Student: What is the target, and where does the binder sit on it?

Tutor: It is a DUF3365 domain-containing protein from a Gammaproteobacteria bacterium, possibly just one domain of it. The binder, a nanobody, sits on a helical surface mixing hydrophobic and charged side chains.

Student: Here is the target sequence: MSLKRAAQLAGIAAILALSGTASAADDPRLLESRSITKFLGSRLQADLKEAISTGGPVAAINVCKDAAPHIAAELSRMSGAKVSRTSLRFRNPRNAPEAWQAVILEEFDARLKSAESTASLEHFEVAADSSARFMKAIPTGPVCLVCHGSDLAPEVRAVLDEHYPYDRARGYELGEIRGAFSINWPAPVED

And here is the starting nanobody: QVQLQESGGGLVQAGGSLRLSCAASGSISSFNSVGWYRQAPGKEREFVATIKSDGKTFYADSVKGRFTISRDNAKNTVYLQMNSLKPEDTAVYYCAVGKLFLALLEEEYDYWGQGTQVTVSS

Structure prediction before any mutation:
């Protein structure tokens, strides 16, 4: 009965049993999703700043049009996931949200209005089939307003009107959620 | 407690080739990411290439098509084949290893080498 302080022995046995129970917080795809979206965000910001400094605000449009999808495609190949950007008010129709993405984007907007930090606006879930989904909000920073603000330079407006006749990504204000990075993970290959 | 040592640097003319090696004092097979970074004088250290344990590779745009990263887990060695070298490739080259699946950020690498100088003359 004394060593039935089996709490000690059960604790040891429970530690061994715990190796078989994983939560969403322990899923390695969560950490990789954070790394991918941090890299993608930092890379796009750097590319935008360089494009503006060398070719002005019109050059920034080409970064989002060409470079951003290319980087996302490379990250998708490297990770084995689908890495993309999406927005409720999209400029490129390819960034239109799927139903599940739209729900999360609306939740991000609500959380921001309740004064949550944009740094904490992420979502991760594991589905019944063991696939996973991740989203990270993209806040509107000052450089974003060059192409996404209310007061676009005439040369920027002209290029956007030509290439994006159905553009819905204007009129953002600083700190508003411009969209999200989205990562769709397949179920792990095993067993 | 892995120590990394780079070698194979040197002076080369533009258009030439070099092969960098990175020897590890311990097993690299437990590290998912093995990468190369470089630092030119007066610039921040920048990403060059990474290779995952499954063999998938990712390259900076500035080196894509010219550089090839590889790893030999049996020899505990990482390689960077650098072809069509340009003066802009002049830098100290560092190898690094990390545990994460896809370590893309500098802070995600756990162990770093001392670096090897590559100088590309025009």
């Amino acid at each position: 009965m004394s060593l039935k302080r089996a709490a000690q022995l059960a604790g040891i046995a429970a530690i061994l049993a715990l190796s078989g129970t994983a939560s969403a917080a322990d899923d390695p795809r969560l950490l990789e999703s954070r790394s991918i979206t941090k890299f993608l965000g930092s890379r796009l910001q750097a590319d935008l700043k360089e494009a503006i400094s060398t070719g002005g605000p019109v050059a920034a449009i080409n970064v989002c049009k060409d470079a951003a999808p290319h980087i996302a495609a490379e990250l998708s190949r490297m990770s084995g996931a689908k890495v993309s950007r999406t927005s409720l008010r999209f400029r490129n129709p390819r960034n239109a949200p799927e139903a599940w993405q739209a729900v999360i984007l609306e939740e991000f907007d609500a959380r921001l209005k309740s004064a949550e930090s944009t740094a904490s606006l992420e979502h991760f879930e594991v589905a019944a089939d063991s696939s996973a989904r991740f989203m990270k909000a993209i806040p509107t920073g000052p450089v974003c307003l060059v192409c996404h603000g209310s007061d676009l330079a005439p040369e920027v407006r002209a290029v956007l009107d030509e290439h994006y006749p159905y553009d819905r990504a204007r009129g953002y204000e600083l700190g508003e959620i411009r969209g999200a990075f989205s990562i769709n993970w397949p179920a792990p290959v095993e067993d | 407690q892995v120590q990394l040592q780079e070698s194979g640097g040197g002076l080369v003319q533009a258009g030439g080739s070099l092969r960098l090696s990175c020897a590890a004092s311990g097993s690299i097979s437990s590290f998912n990411s093995v990468g190369w970074y470089r630092q030119a004088p007066g610039k921040e250290r920048e990403f060059v290439a990474t290779i995952k344990s499954d063999g998938k590779t990712f390259y900076a745009d500035s080196v894509k098509g010219r550089f090839t990263i590889s790893r030999d887990n049996a020899k505990n060695t990482v390689y960077l084949q650098m072809n069509s070298l340009k003066p802009e490739d002049t830098a100290v080259y560092y190898c690094a290893v990390g545990k994460l699946f896809l370590a893309l950020l500098e802070e995600e690498y756990d162990y770093w080498g001392q670096g090897t100088q590559v100088t590309v003359s025009s």

How do they meet?

Tutor: All structures and binding effects here come from computation, not measurement. Numbering runs sequentially along each chain, without an antibody scheme. The binder's CDR2 lies against target F39, E74, R77 and M78. Its CDR3 covers the target's stretch from E32 to F39 and also reaches M78 and S79.

Student: What happens with F58→L in CDR2 and L102→V in CDR3?

Tutor: The pair is predicted to be neutral, so the starting design stays. Binder L58 touches target F39, E74 and M78, as phenylalanine does. Binder V102 keeps the leucine's contact with target M78 and S79 and adds packing on E32 and I36, but loses a backbone hydrogen bond to E32. Binder T57 also loses its bond to target R77. Gains and losses may cancel.

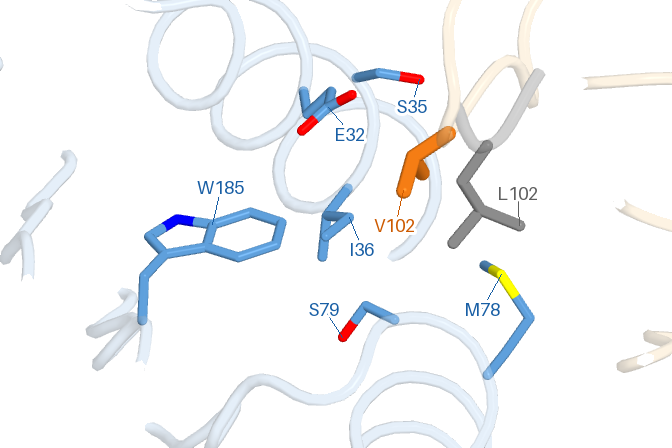
L102→V is shown near target E32, I36, M78 and S79, with the old side chain gray, the new one orange and target residues blue. These views use one predicted model apiece and draw its polar contacts as dashes; the description keeps to bonds found in a majority of the models.

Student: And E107→P in CDR3?

Tutor: It is predicted to destabilize the complex severely, and no reliable pose emerges. Binder E107 forms a salt bridge with target K38. Proline removes the charge and constrains the backbone, and either could be responsible. It is dropped.

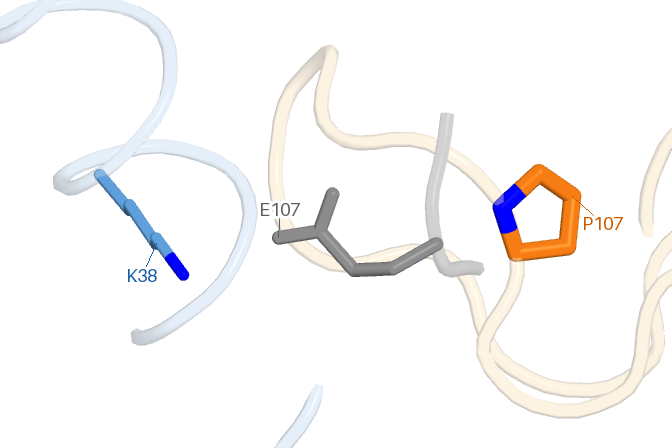
E107→P is shown near target K38, with the variant laid onto the earlier design's pose.

Student: What about L102→K?

Tutor: That variant is far less likely to bind, by the model, and is set aside. Its placement is uncertain, but the original leucine rests on target M78 and S79. A long, charged side chain probably suits that partly hydrophobic spot poorly.

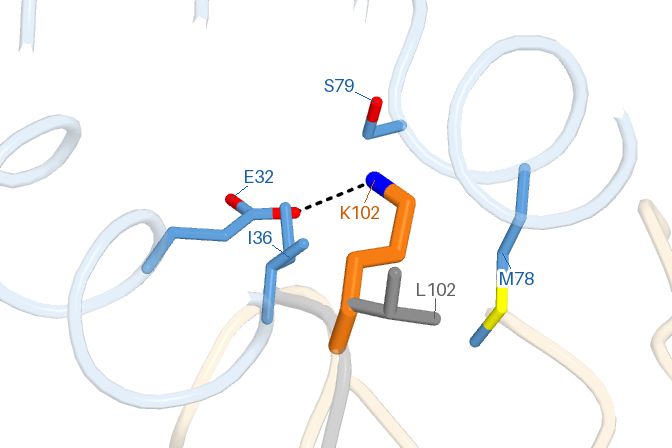
L102→K is shown near target E32, I36, M78 and S79.

Student: How does L100→R in CDR3 fare?

Tutor: It is predicted to stabilize the complex, and this becomes the best design so far. The leucine has no consistent target contact. Arginine forms a salt bridge with target E32, packs against L31 and hydrogen-bonds to the L31 backbone, while binder F101 gains contact with target S79. Arginine's reach and charge appear to put an idle position to work.

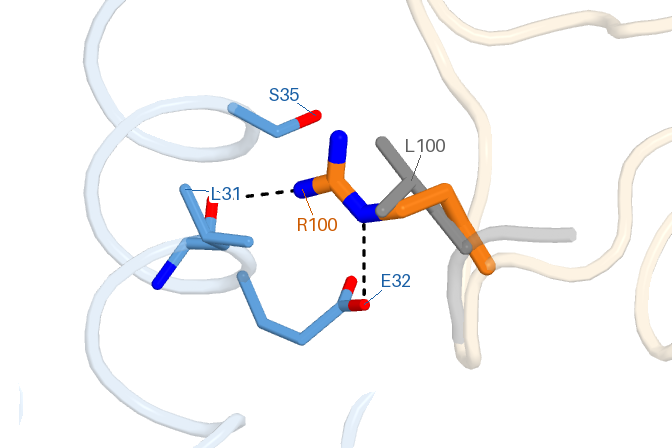
L100→R is shown near target L31, E32 and S35.

Student: With R100 in place, what does L102→Y do?

Tutor: Predicted binding is much weaker, so leucine stays. The model cannot place this variant with confidence. Tyrosine's bulky ring and polar hydroxyl may not fit where leucine nestles against target M78 and S79, which suggests that shape matters here as well as charge.

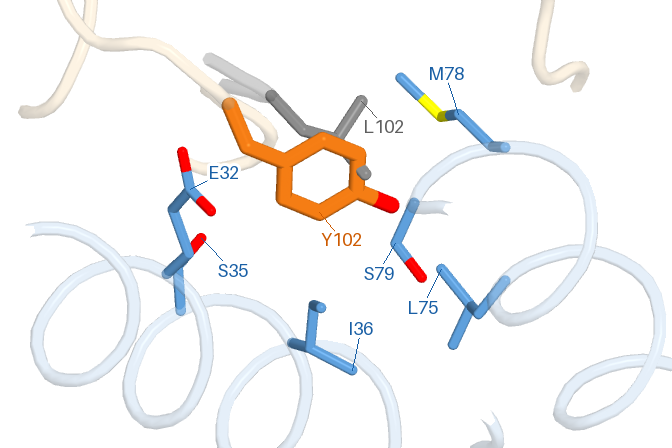
L102→Y is shown near target E32, I36, L75, M78 and S79.

Student: What about K52→H in CDR2 with L105→Y in CDR3?

Tutor: Together they are predicted to be strongly deleterious, with no dependable pose, and neither is kept. Binder K52 lies against target M78 and hydrogen-bonds to its backbone, which the shorter histidine may not reach. Binder L105 packs against target K38 and F39, where tyrosine may be crowded. Either substitution could be the cause.

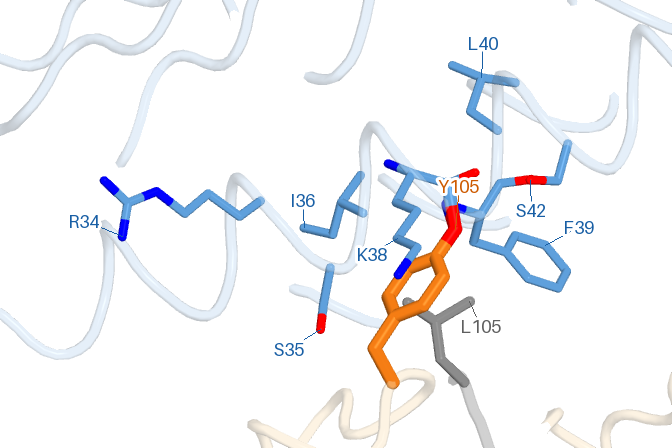
L105→Y is shown near target S35, K38 and F39.

Student: And L104→M with E108→R, both in CDR3?

Tutor: This variant is much less likely to bind, by the model, and is discarded without a settled pose. Binder L104 sits on hydrophobic target I36, F39 and L75, while binder E108 hydrogen-bonds to target S35. Methionine stays hydrophobic but changes shape, and arginine reverses the charge not far from target K38. Their effects cannot be separated.

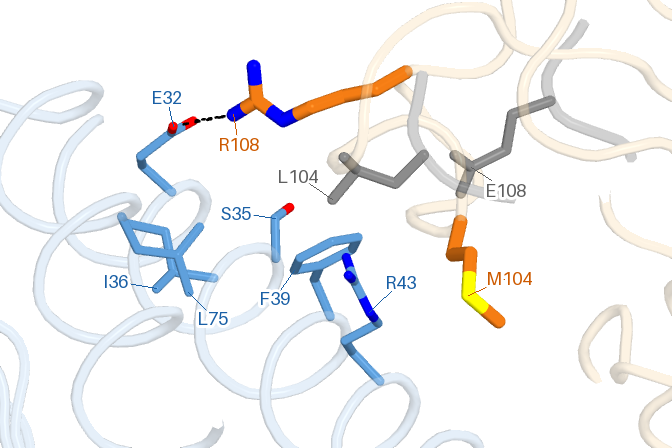
L104→M and E108→R are shown near target E32, S35, I36, F39 and L75.

Student: What comes of F101→P with E108→D in the same loop?

Tutor: The pair is predicted to be beneficial, and both enter the best design so far. Binder P101 still touches target E32, though it lacks the phenylalanine's backbone hydrogen bond to E32 and its contact with S79. Binder D108 keeps the bond to target S35, and binder L105 now packs there too. Proline might steady the loop, or the shorter acid might fit more closely, but neither can take the credit alone.

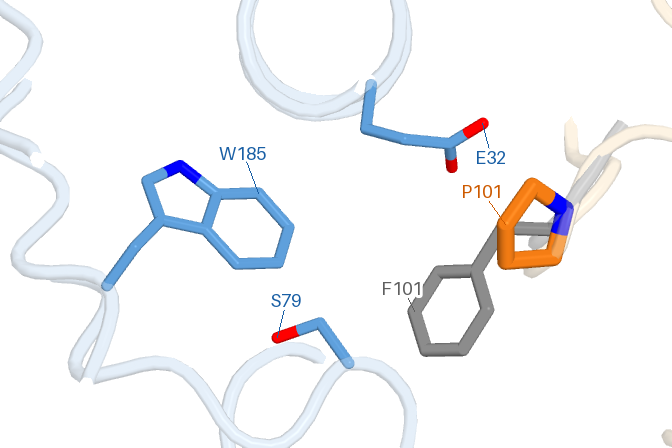
F101→P is shown near target E32, S79 and W185.

Student: Does G98→S, near the start of CDR3, change anything?

Tutor: Predicted binding is about the same, so glycine stays. Neither residue makes a lasting contact with the target, and the loop seems to tolerate the small added side chain.

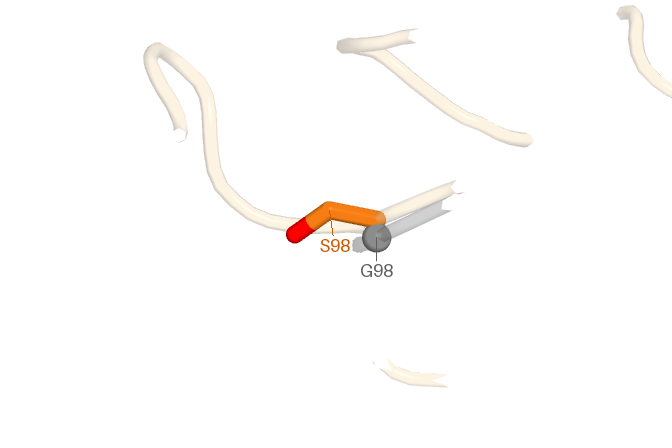
G98→S is shown, with no target residue close enough to draw.

Student: What about I28→L in CDR1?

Tutor: It is predicted to be neutral and is not adopted. One hydrophobic side chain replaces a similar one, and neither engages the target.

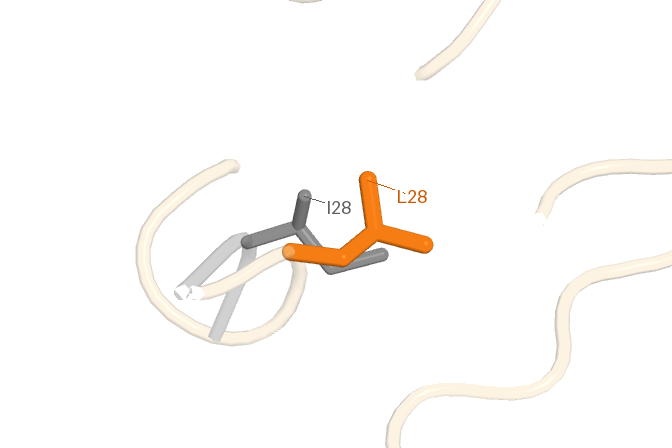
I28→L is shown, with no target residue in drawing range.

Student: And S30→R, also in CDR1?

Tutor: The variant is about as likely to bind, by the model, so serine remains. Neither residue holds a target contact. Unlike the arginine at binder position 100, this one appears to have no partner within reach.

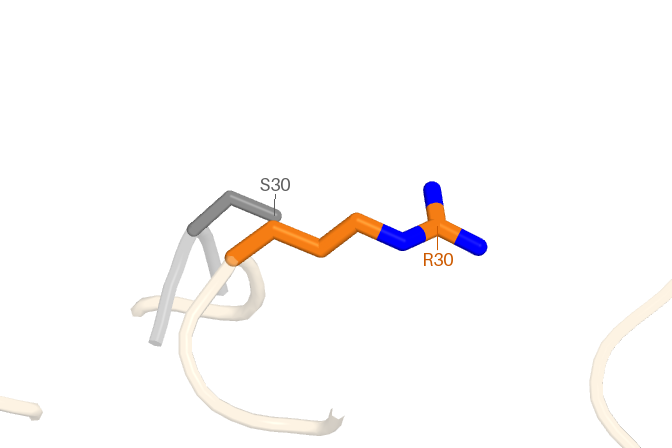
S30→R is shown, with no target residue near enough to include.

Student: How does F58→Y do?

Tutor: It is predicted to leave the stability of the complex essentially unchanged, and is not kept. Tyrosine preserves the packing on target F39, E74 and M78 and adds a hydrogen bond to target R43. That bond may do little more than replace bonds to water.

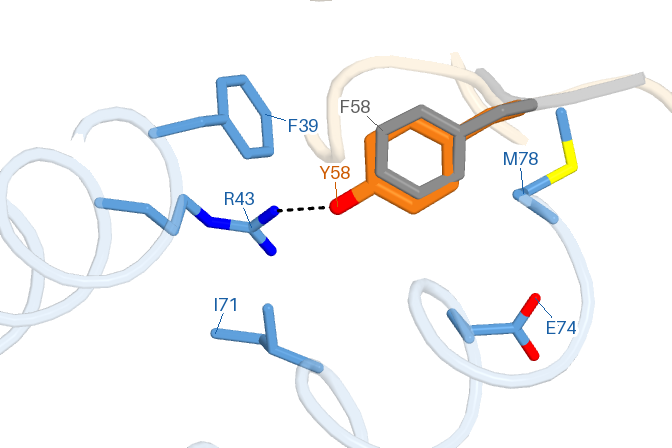
F58→Y is shown near target F39, R43, E74 and M78.

Student: What happens with L105→A?

Tutor: Predicted binding is far weaker, so leucine is retained. Binder L105 covers target S35, K38 and F39, whereas alanine only grazes S35. Binder R100 also loses its contacts with target L31 and E32, although binder E107 gains some packing on target K38. The leucine thus seems both to fill space and to hold the neighboring loop in position.

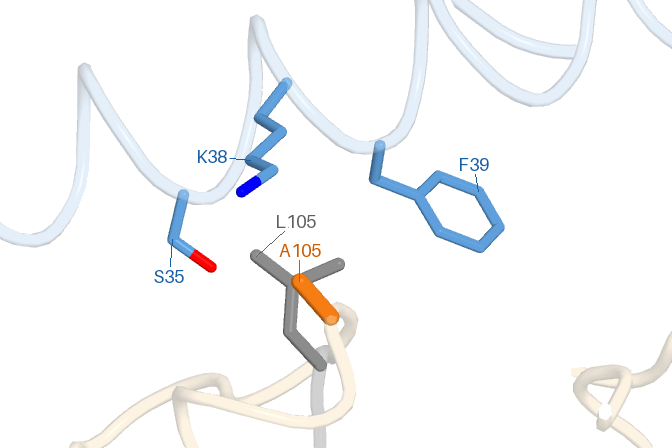
L105→A is shown near target S35, K38 and F39.

Student: And L102→R?

Tutor: It is predicted to destabilize the complex greatly, leaving no trustworthy pose, and is dropped. Even with acidic target E32 nearby, arginine fares like lysine and tyrosine. The spot beside target M78 and S79 seems to need a compact, nonpolar side chain, consistent with valine being tolerated alongside F58→L.

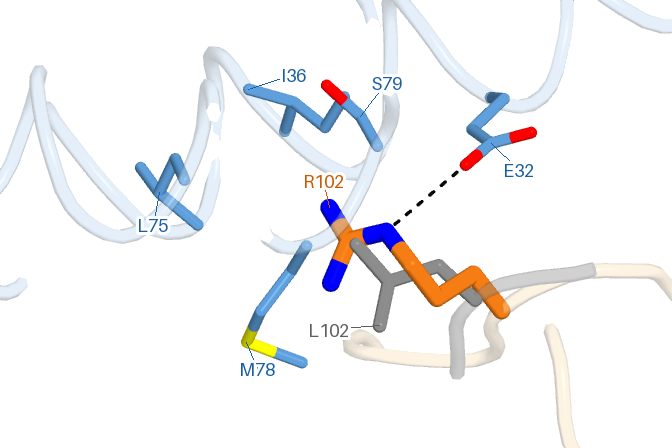
L102→R is shown near target E32, I36, L75, M78 and S79.

Student: What about V34→A in CDR1 with K56→I in CDR2?

Tutor: The pair is predicted to be deleterious and is not carried forward. Binder position 34 has no regular target contact either way. Binder I56 still touches target M78 but cannot make the lysine's hydrogen bond to the R77 backbone, and binder K52 loses its packing on M78. That points toward K56→I, without isolating it.

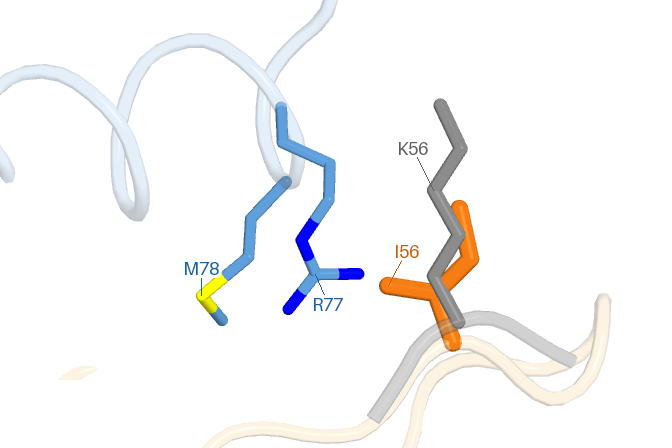
K56→I is shown near target R77 and M78.

Student: And K56→R with L104→E?

Tutor: The variant is far less likely to bind, by the model, and with no convincing pose it is set aside. Arginine could in principle mimic binder K56's bond to target R77. Glutamate, however, puts a charge where binder L104 meets hydrophobic target I36, F39 and L75. That is the likelier problem, though the pairing leaves it open.

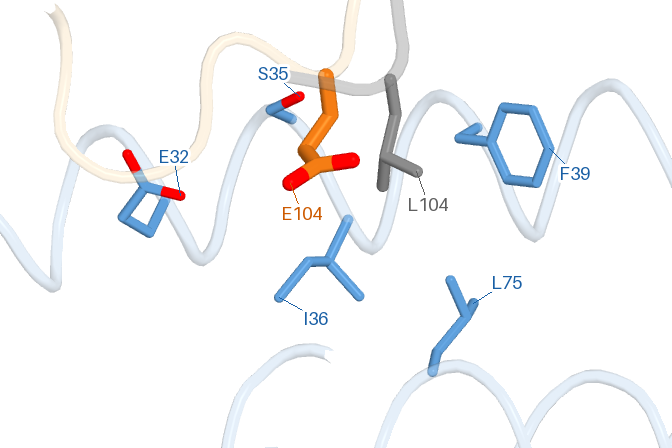
L104→E is shown near target I36, F39 and L75, with the variant laid onto the earlier design's pose.

Student: What does F58→L do on its own?

Tutor: Predicted binding is stronger, making this the best design so far. Leucine touches the same target residues, F39, E74 and M78, and binder R100 gains a hydrogen bond to target S35. The smaller side chain may let the binder settle differently, but the contacts explain little. Its earlier neutral showing came with L102→V and a different CDR3 background.

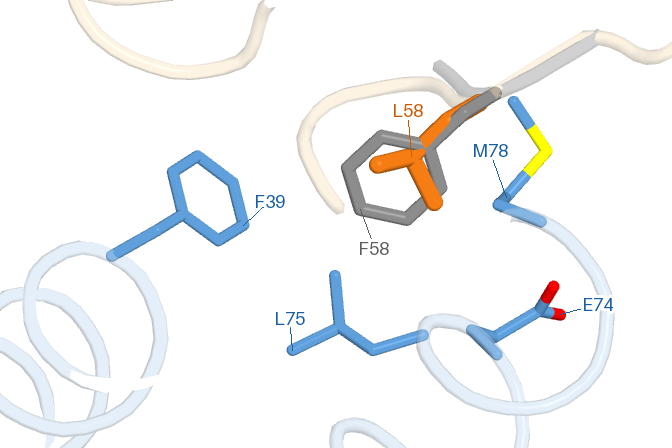
F58→L is shown near target F39, E74, L75 and M78.

Student: And S30→R combined with V34→A?

Tutor: They are predicted to be neutral, and neither is kept. Neither binder position engages the target, before or after. This supports the suspicion that K56→I, more than V34→A, caused that pair's setback.

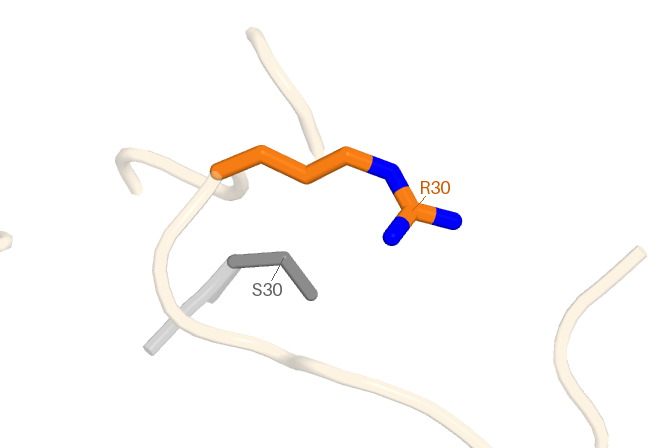
S30→R is shown, with no target residue close enough to appear.

Student: Which design is best overall?

Tutor: The one carrying F58→L, L100→R, F101→P and E108→D. Its predicted binding is much stronger than the starting design's, and its interface is modelled with confidence.

Its sequence is: QVQLQESGGGLVQAGGSLRLSCAASGSISSFNSVGWYRQAPGKEREFVATIKSDGKTLYADSVKGRFTISRDNAKNTVYLQMNSLKPEDTAVYYCAVGKRPLALLEEDYDYWGQGTQVTVSS

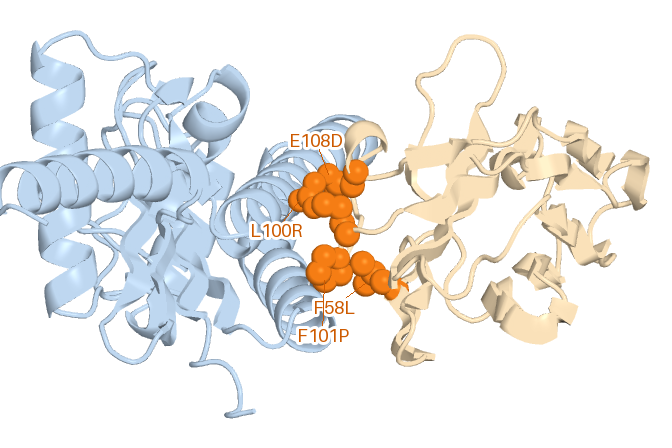
The whole final complex is shown with the target pale blue, the binder pale orange and side chains that differ from the start as orange spheres.

Student: So what does this target want from a binder?

Tutor: The predictions favor well-fitted aliphatic side chains at the center. That means leucine at binder 58 against target F39, E74 and M78, a compact nonpolar residue at 102 against M78 and S79, and leucines at 104 and 105 covering the surface around I36, K38 and F39.

Around that center, they favor polar groups with partners in reach. Binder R100 bonds to target L31 and S35, E107 pairs with target K38, and D108 bonds to target S35, with the aspartate supported only together with P101. Binder K52 and K56 reach the backbone of target M78 and R77. In the framework, binder F47 touches target F39 and K64 pairs with target E74, while D61 lies near like-charged target D47, a possible strain that no variant tests.

The predictions argue against charge or a bulky ring at binder 102, alanine at 105 and proline at 107. Less certainly, because these come in pairs, they disfavor charge at 104, a positive residue at 108, tyrosine at 105 and replacing the CDR2 lysines. Substitutions away from the contact surface, as in CDR1, bring no predicted gain.